# Designing a minibinder for ribonuclease P protein component

The target is the ribonuclease P protein component from Cytophagales.

Target sequence: MKQTFTKSERLCSKKTIGQLFQKGSATTRTFYLFPFRLLYRTDADRTDPLPAILITVSSRNFKKAVDRNLIRRRVREAYRLNKSLLFGTPEKPKQPPSYIVFLYTAREKISFEEIEKSMKLALGRV

Starting binder sequence: NSSSSGKPTEEMIKEFIKIMKRYLEVAEEAEEEISEDFDVLFTFFYEVIVQAYNRSDAEEFQELVDEFEDVVDSLEEELEEEQQ

All structures and binding outcomes here are computed predictions, not measurements.

## Helix 2 and its neighbors

What does F45I+E47T, in the binder's helix 2, do to the starting design?

Predicted binding is reduced, so the start remains the incumbent, or best design so far. F45 packs against target L39 and L103, while E47 hydrogen-bonds to target T28 and forms a salt bridge with R41. Smaller, branched side chains may fall short of these partners, but the mutant has no reliable pose to check.

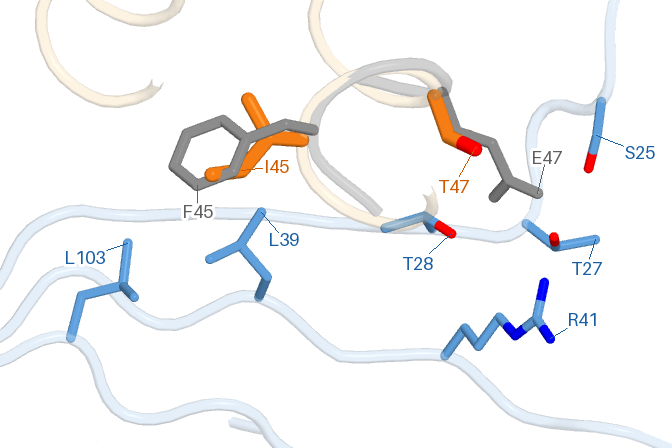
F45I+E47T laid onto the earlier pose near target T28, L39, R41 and L103, with old side chains gray, new ones orange and target residues blue. Here and below, any dashes link polar atoms that lie close in one sampled model; the text counts only contacts that most of the models share.

How does V40T+F44I, in the same helix, compare?

Predicted binding is essentially unchanged, and the incumbent stays. I44 keeps phenylalanine's contacts with target T28, L39, R41, Y99 and V101, suggesting that this site needs no aromatic ring. T40 gains target Y99, while binder D37 and L41 lose some packing.

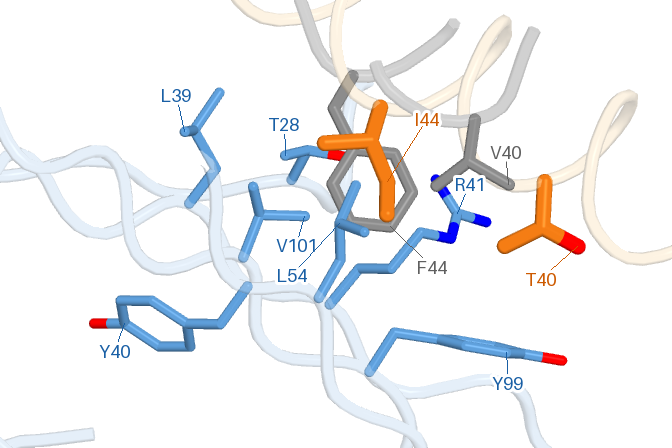
V40T+F44I with target T28, L39, R41, Y99 and V101.

What follows from Q51L in helix 2 and E67K in helix 3?

Predicted affinity falls sharply, and no dependable pose emerges. Leucine cannot make Q51's side-chain hydrogen bond to the target's T28 backbone, and lysine puts a positive charge where E67 pairs with target R37. Either could be responsible.

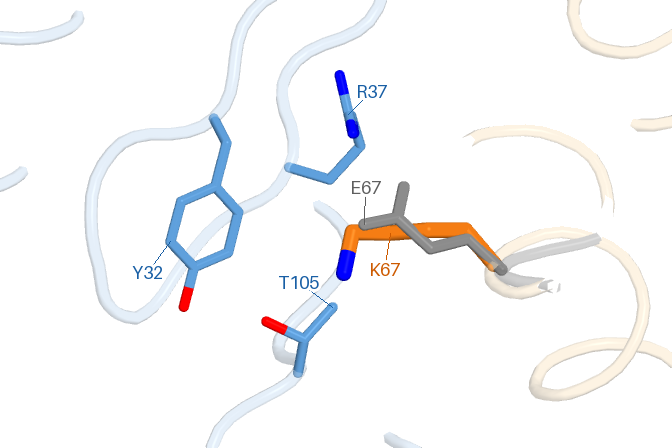
E67K laid onto the earlier pose near target Y32, R37 and T105.

How does K21E+Y46R, in helices 1 and 2, fare?

Predicted binding is improved, and this mutant becomes the incumbent. R46 packs against target L20, whereas tyrosine hydrogen-bonded to its backbone. K21 only grazed target C12, and E21 has no lasting partner. These contacts do not explain the gain, and neither mutation is tested alone.

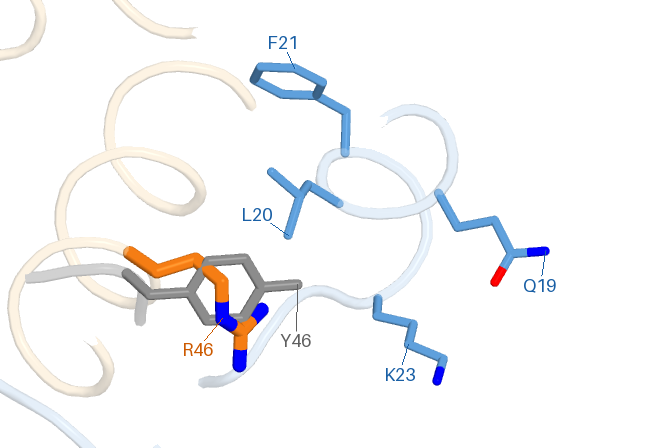
Y46R beside target Q19, L20, F21 and K23.

## Facing the target's sheet

What happens with F44Q+E47K in helix 2?

Computed binding goes down steeply, with no trustworthy pose. Glutamine brings a polar amide to the largely nonpolar site around target L39, Y99 and V101. Lysine replaces the acid paired with target R41, so burial of a polar group and charge repulsion are both plausible causes.

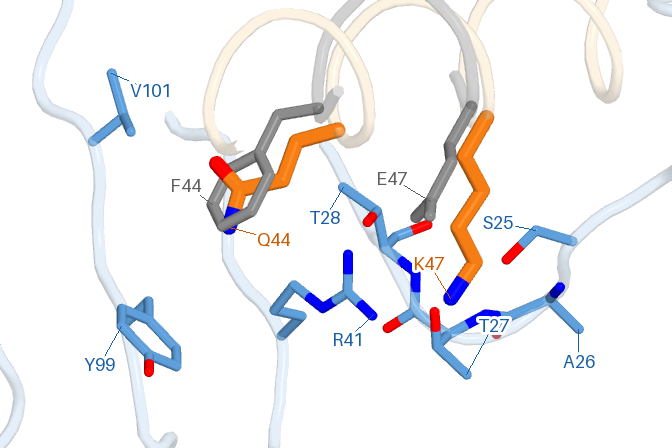
F44Q+E47K laid onto the earlier pose near target T28, R41, Y99 and V101.

And with E47F+E78R, in helices 2 and 3?

Predicted binding is much weaker, and the pose is again uncertain. The incumbent's glutamates form salt bridges with target R41 and R72, respectively. Phenylalanine cannot replace the first, and arginine may turn the second into repulsion.

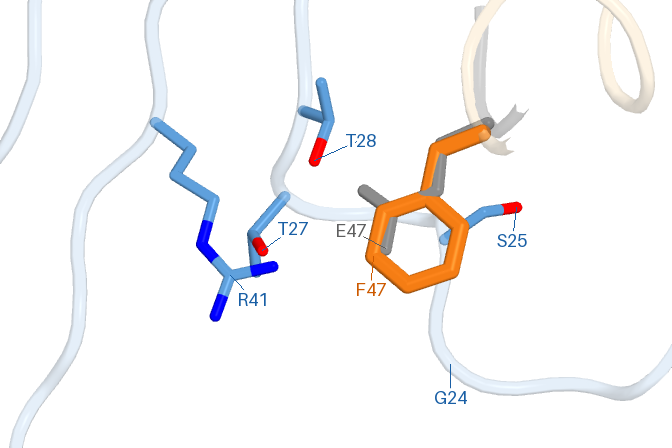
E47F near target S25, T27, T28 and R41.

What is the effect of E36Q+F45W in helix 2?

Predicted affinity is far lower. Position 36 has no persistent contact either way, and W45 still meets target L39 and L103, although binder L41 loses target T56. The larger ring may fit poorly, or the lost negative charge may matter; the contacts alone do not explain so large a drop.

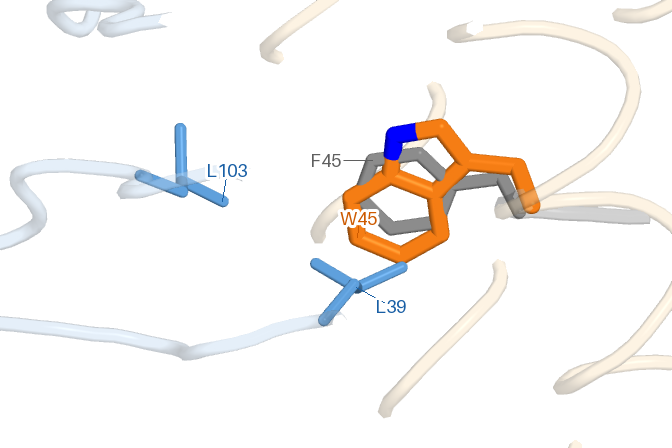
F45W with target L39 and L103.

Where does L41I+V50E, also in helix 2, leave the design?

Predicted affinity falls. I41 keeps target L54 but loses T56. E50 retains valine's packing on target F21 and adds hydrogen bonds to S25 and the Q22 backbone. Those bonds may not repay the cost of stripping water from a carboxylate.

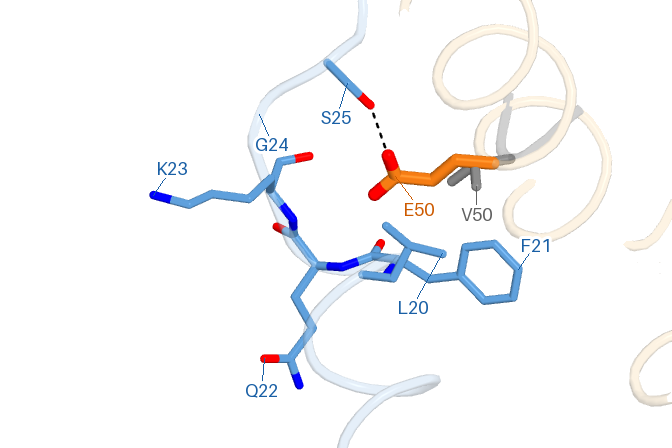
V50E near target F21, Q22 and S25.

How about M20V in helix 1 with V48M in helix 2?

Computed binding goes down. V20 packs against target I17 and L20, where methionine only brushed L20. However, M48 loses target T28 while keeping T30 and L39, and binder Q51 loses its backbone hydrogen bond. A longer side chain at 48 may disturb this corner.

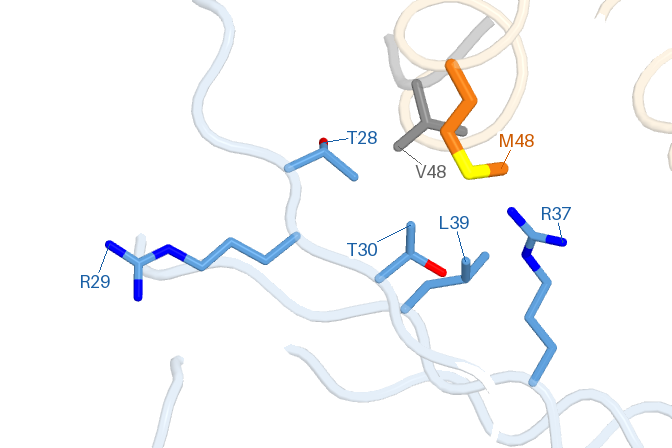
V48M with target T28, T30 and L39.

What does E47S+E69D, in helices 2 and 3, do?

Predicted binding is about the same, so the incumbent stays. S47 gives up the hydrogen bonds to target T28 and the salt bridge with R41, while D69 gains a salt bridge with target R60. The gain may offset the loss, or a small polar residue may simply be tolerated at 47.

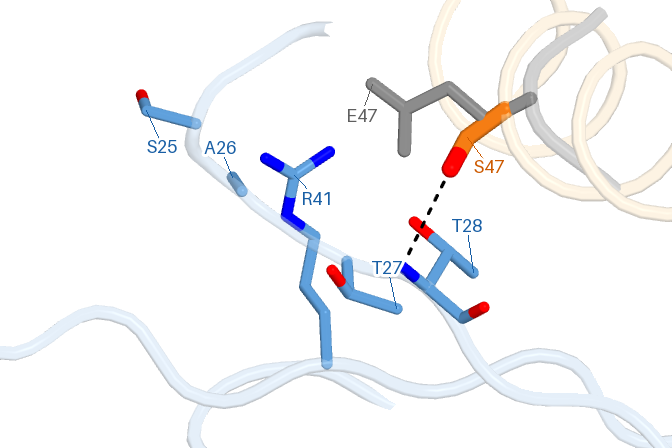
E47S near target T27, T28 and R41.

## The core and its rim

How does V50I+Q51H in helix 2 compare?

Predicted binding is weaker. The pose shifts, I50 packs on target L20 instead of F21, and H51 loses the hydrogen bond to the target's T28 backbone. Histidine may lack glutamine's reach, though the larger isoleucine could also cause the shift.

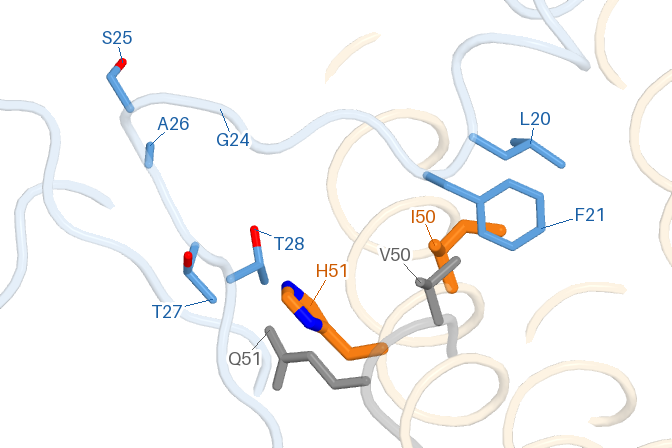
V50I+Q51H with target L20, F21 and T28.

What comes of L24F+L41M, in helices 1 and 2?

Predicted affinity holds roughly level, and neither mutation is kept. F24 trades target L11 for R10. M41 keeps target L54 and T56 and adds V101, but binder F45 and V71 lose target L103. The packing seems redistributed with little net benefit.

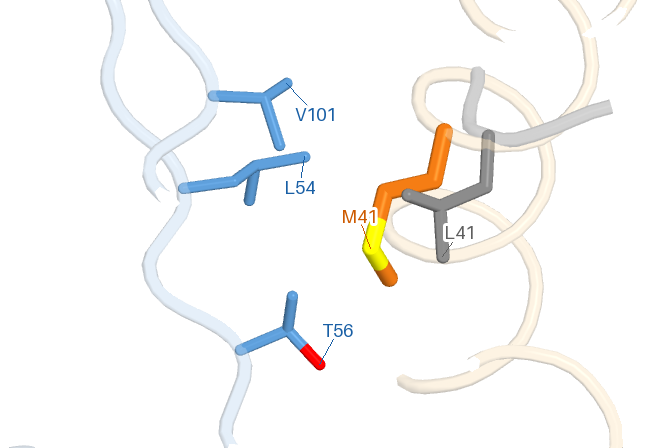
L41M with target L54, T56 and V101.

What about F44M in helix 2 with E63Q in helix 3?

Predicted affinity rises sharply, making this the new incumbent. M44 keeps phenylalanine's partners and adds target Y40, and binder V40 now reaches target Y99. Q63 gives up a salt bridge with target R37. Flexible methionine plausibly molds to the sheet better than a rigid ring, though its contribution is not isolated.

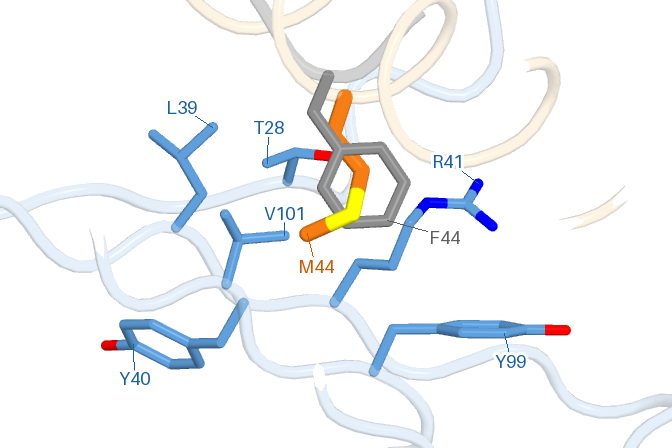
F44M with target T28, L39, Y40, R41, Y99 and V101.

How does E21F+E78M, in helices 1 and 3, turn out?

Predicted binding is reduced. Binder position 21 has no stable contact before or after. M78 loses the salt bridge with target R72, and binder D70 and D73 lose contacts with target R60. Removing acids probably weakens attraction to this basic surface.

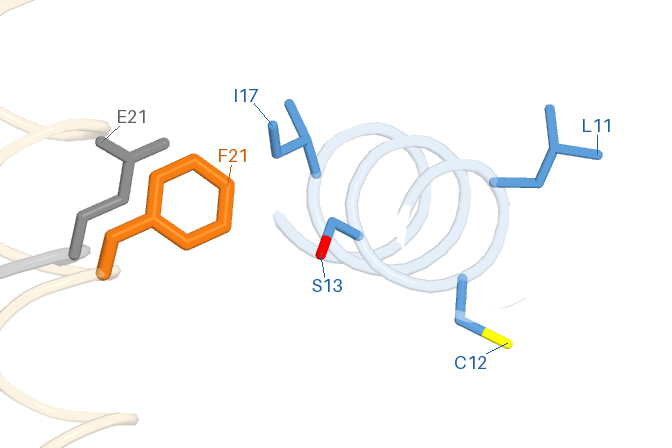
Binder E21F near target L11, C12 and I17.

What does Q51R+N54L in helix 2 bring?

Predicted affinity is lower. R51 preserves the hydrogen bond to the target's T28 backbone, and L54 loses only asparagine's faint touch on target F21. The contacts offer little explanation, though added positive charge or an exposed leucine could be costly.

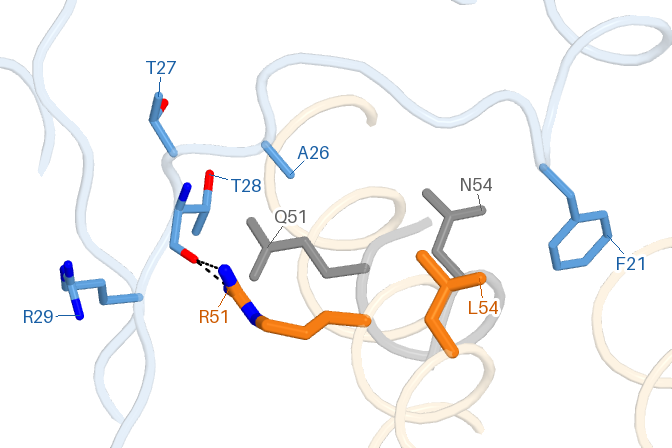
Q51R+N54L near target F21, T28 and R29.

And R46F+V48T, in the same helix?

Computed binding goes down. F46 keeps target L20 and adds F21, while T48 retains valine's contacts with target T28, T30 and L39. Threonine matches valine's shape but may bury an unsatisfied hydroxyl; losing the arginine could also matter.

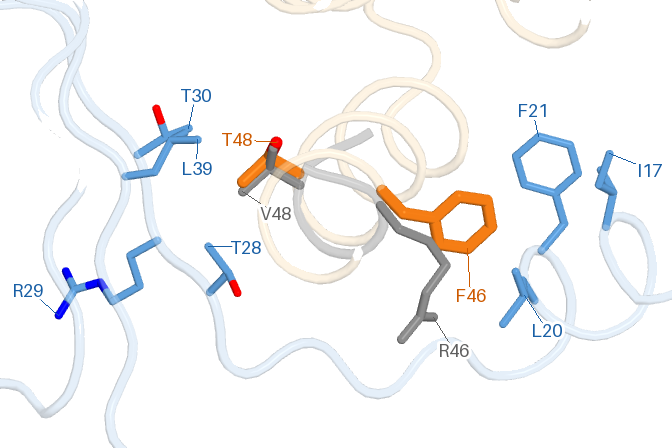
R46F+V48T with target L20, F21, T28, T30 and L39.

## The flanking helices

What results from L24Y in helix 1 with E47L in helix 2?

Predicted binding is greatly reduced. Y24 loses target L11 and finds no regular partner. L47 packs on target L20 and S25, forfeiting the hydrogen bonds to T27 and T28 and the salt bridge with R41. A bulky nonpolar group seems ill suited to this polar site.

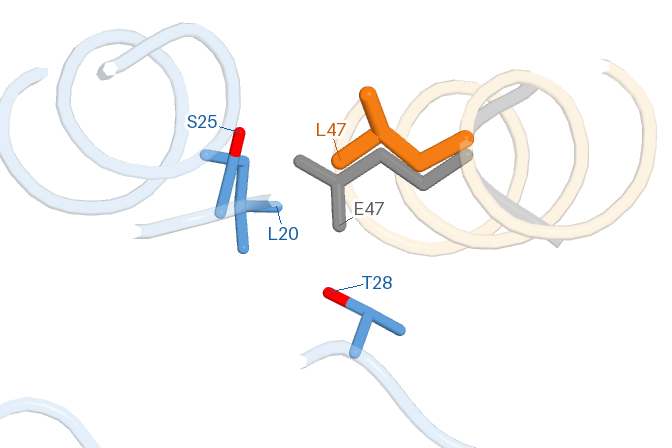
E47L near target L20, S25 and T28, with the old binder laid onto the new pose.

How does T43I+S74T, in helices 2 and 3, fare?

Predicted binding is stronger, and the mutant becomes the incumbent. I43 grazes target R41, where threonine had no steady partner. T74 keeps serine's hydrogen bonds to target S59 and adds packing there, but loses the bond to the V57 backbone. Elsewhere, binder D39 gains target F5 and E78 pairs with target R68, while E60 loses target R37. Threonine's extra methyl may help, but the credit cannot be divided.

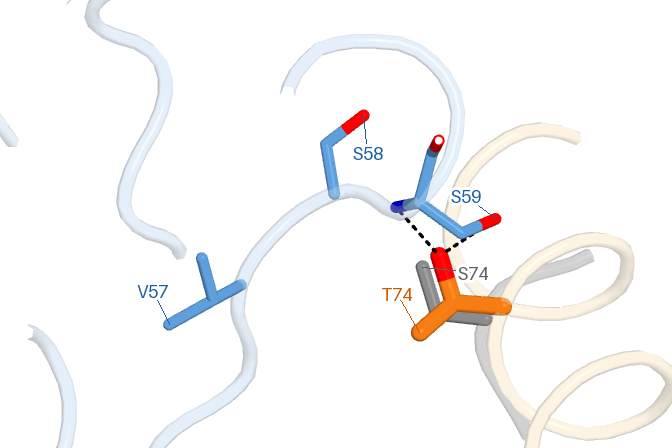
S74T with target V57, S58 and S59.

## The whole interface

The best design carries K21E+T43I+F44M+Y46R+E63Q+S74T. Its modelled interface is confident, and its predicted affinity is far higher than the start's.

Final binder sequence: NSSSSGKPTEEMIKEFIKIMERYLEVAEEAEEEISEDFDVLFIMFREVIVQAYNRSDAEEFQQLVDEFEDVVDTLEEELEEEQQ

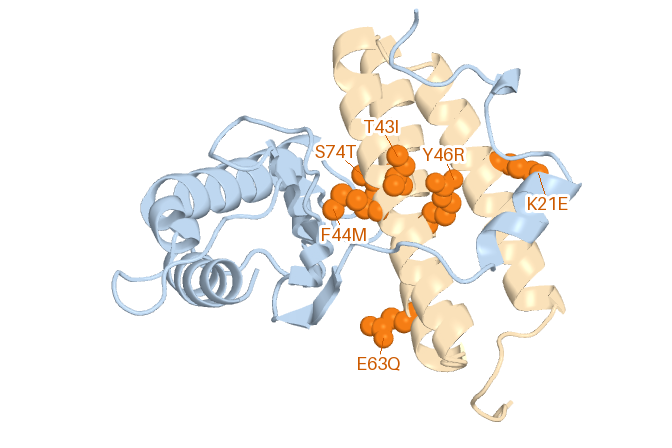
The final complex, with the target pale blue, the binder pale orange and side chains that differ from the start as orange spheres.

Because mutations come in pairs, preferences at single positions remain inferences. The predictions favor a nonpolar helix 2 face against the target's sheet around L39, L54, Y99, V101 and L103: methionine at binder position 44, phenylalanine at 45, valine at 48, and leucine or methionine at 41. Binder I13, F16, V50 and Y53 cover target F21, with R46 against target L20.

At the rim, the predictions favor E47 and Q51 for hydrogen bonds to target T28, although serine at 47 is tolerated alongside E69D. Helix 3 pairs acids at 67, 69, 70, 73, 78 and 81 with target R37, R60, R68 and R72, and T74 offers a hydroxyl to target S59. The acid at 63 appears dispensable.

The predictions argue against positive charges facing the target's arginines, bulky nonpolar groups at 47, polar groups at 44 or 48, and replacing F45, V50 or Q51 with the residues tried here.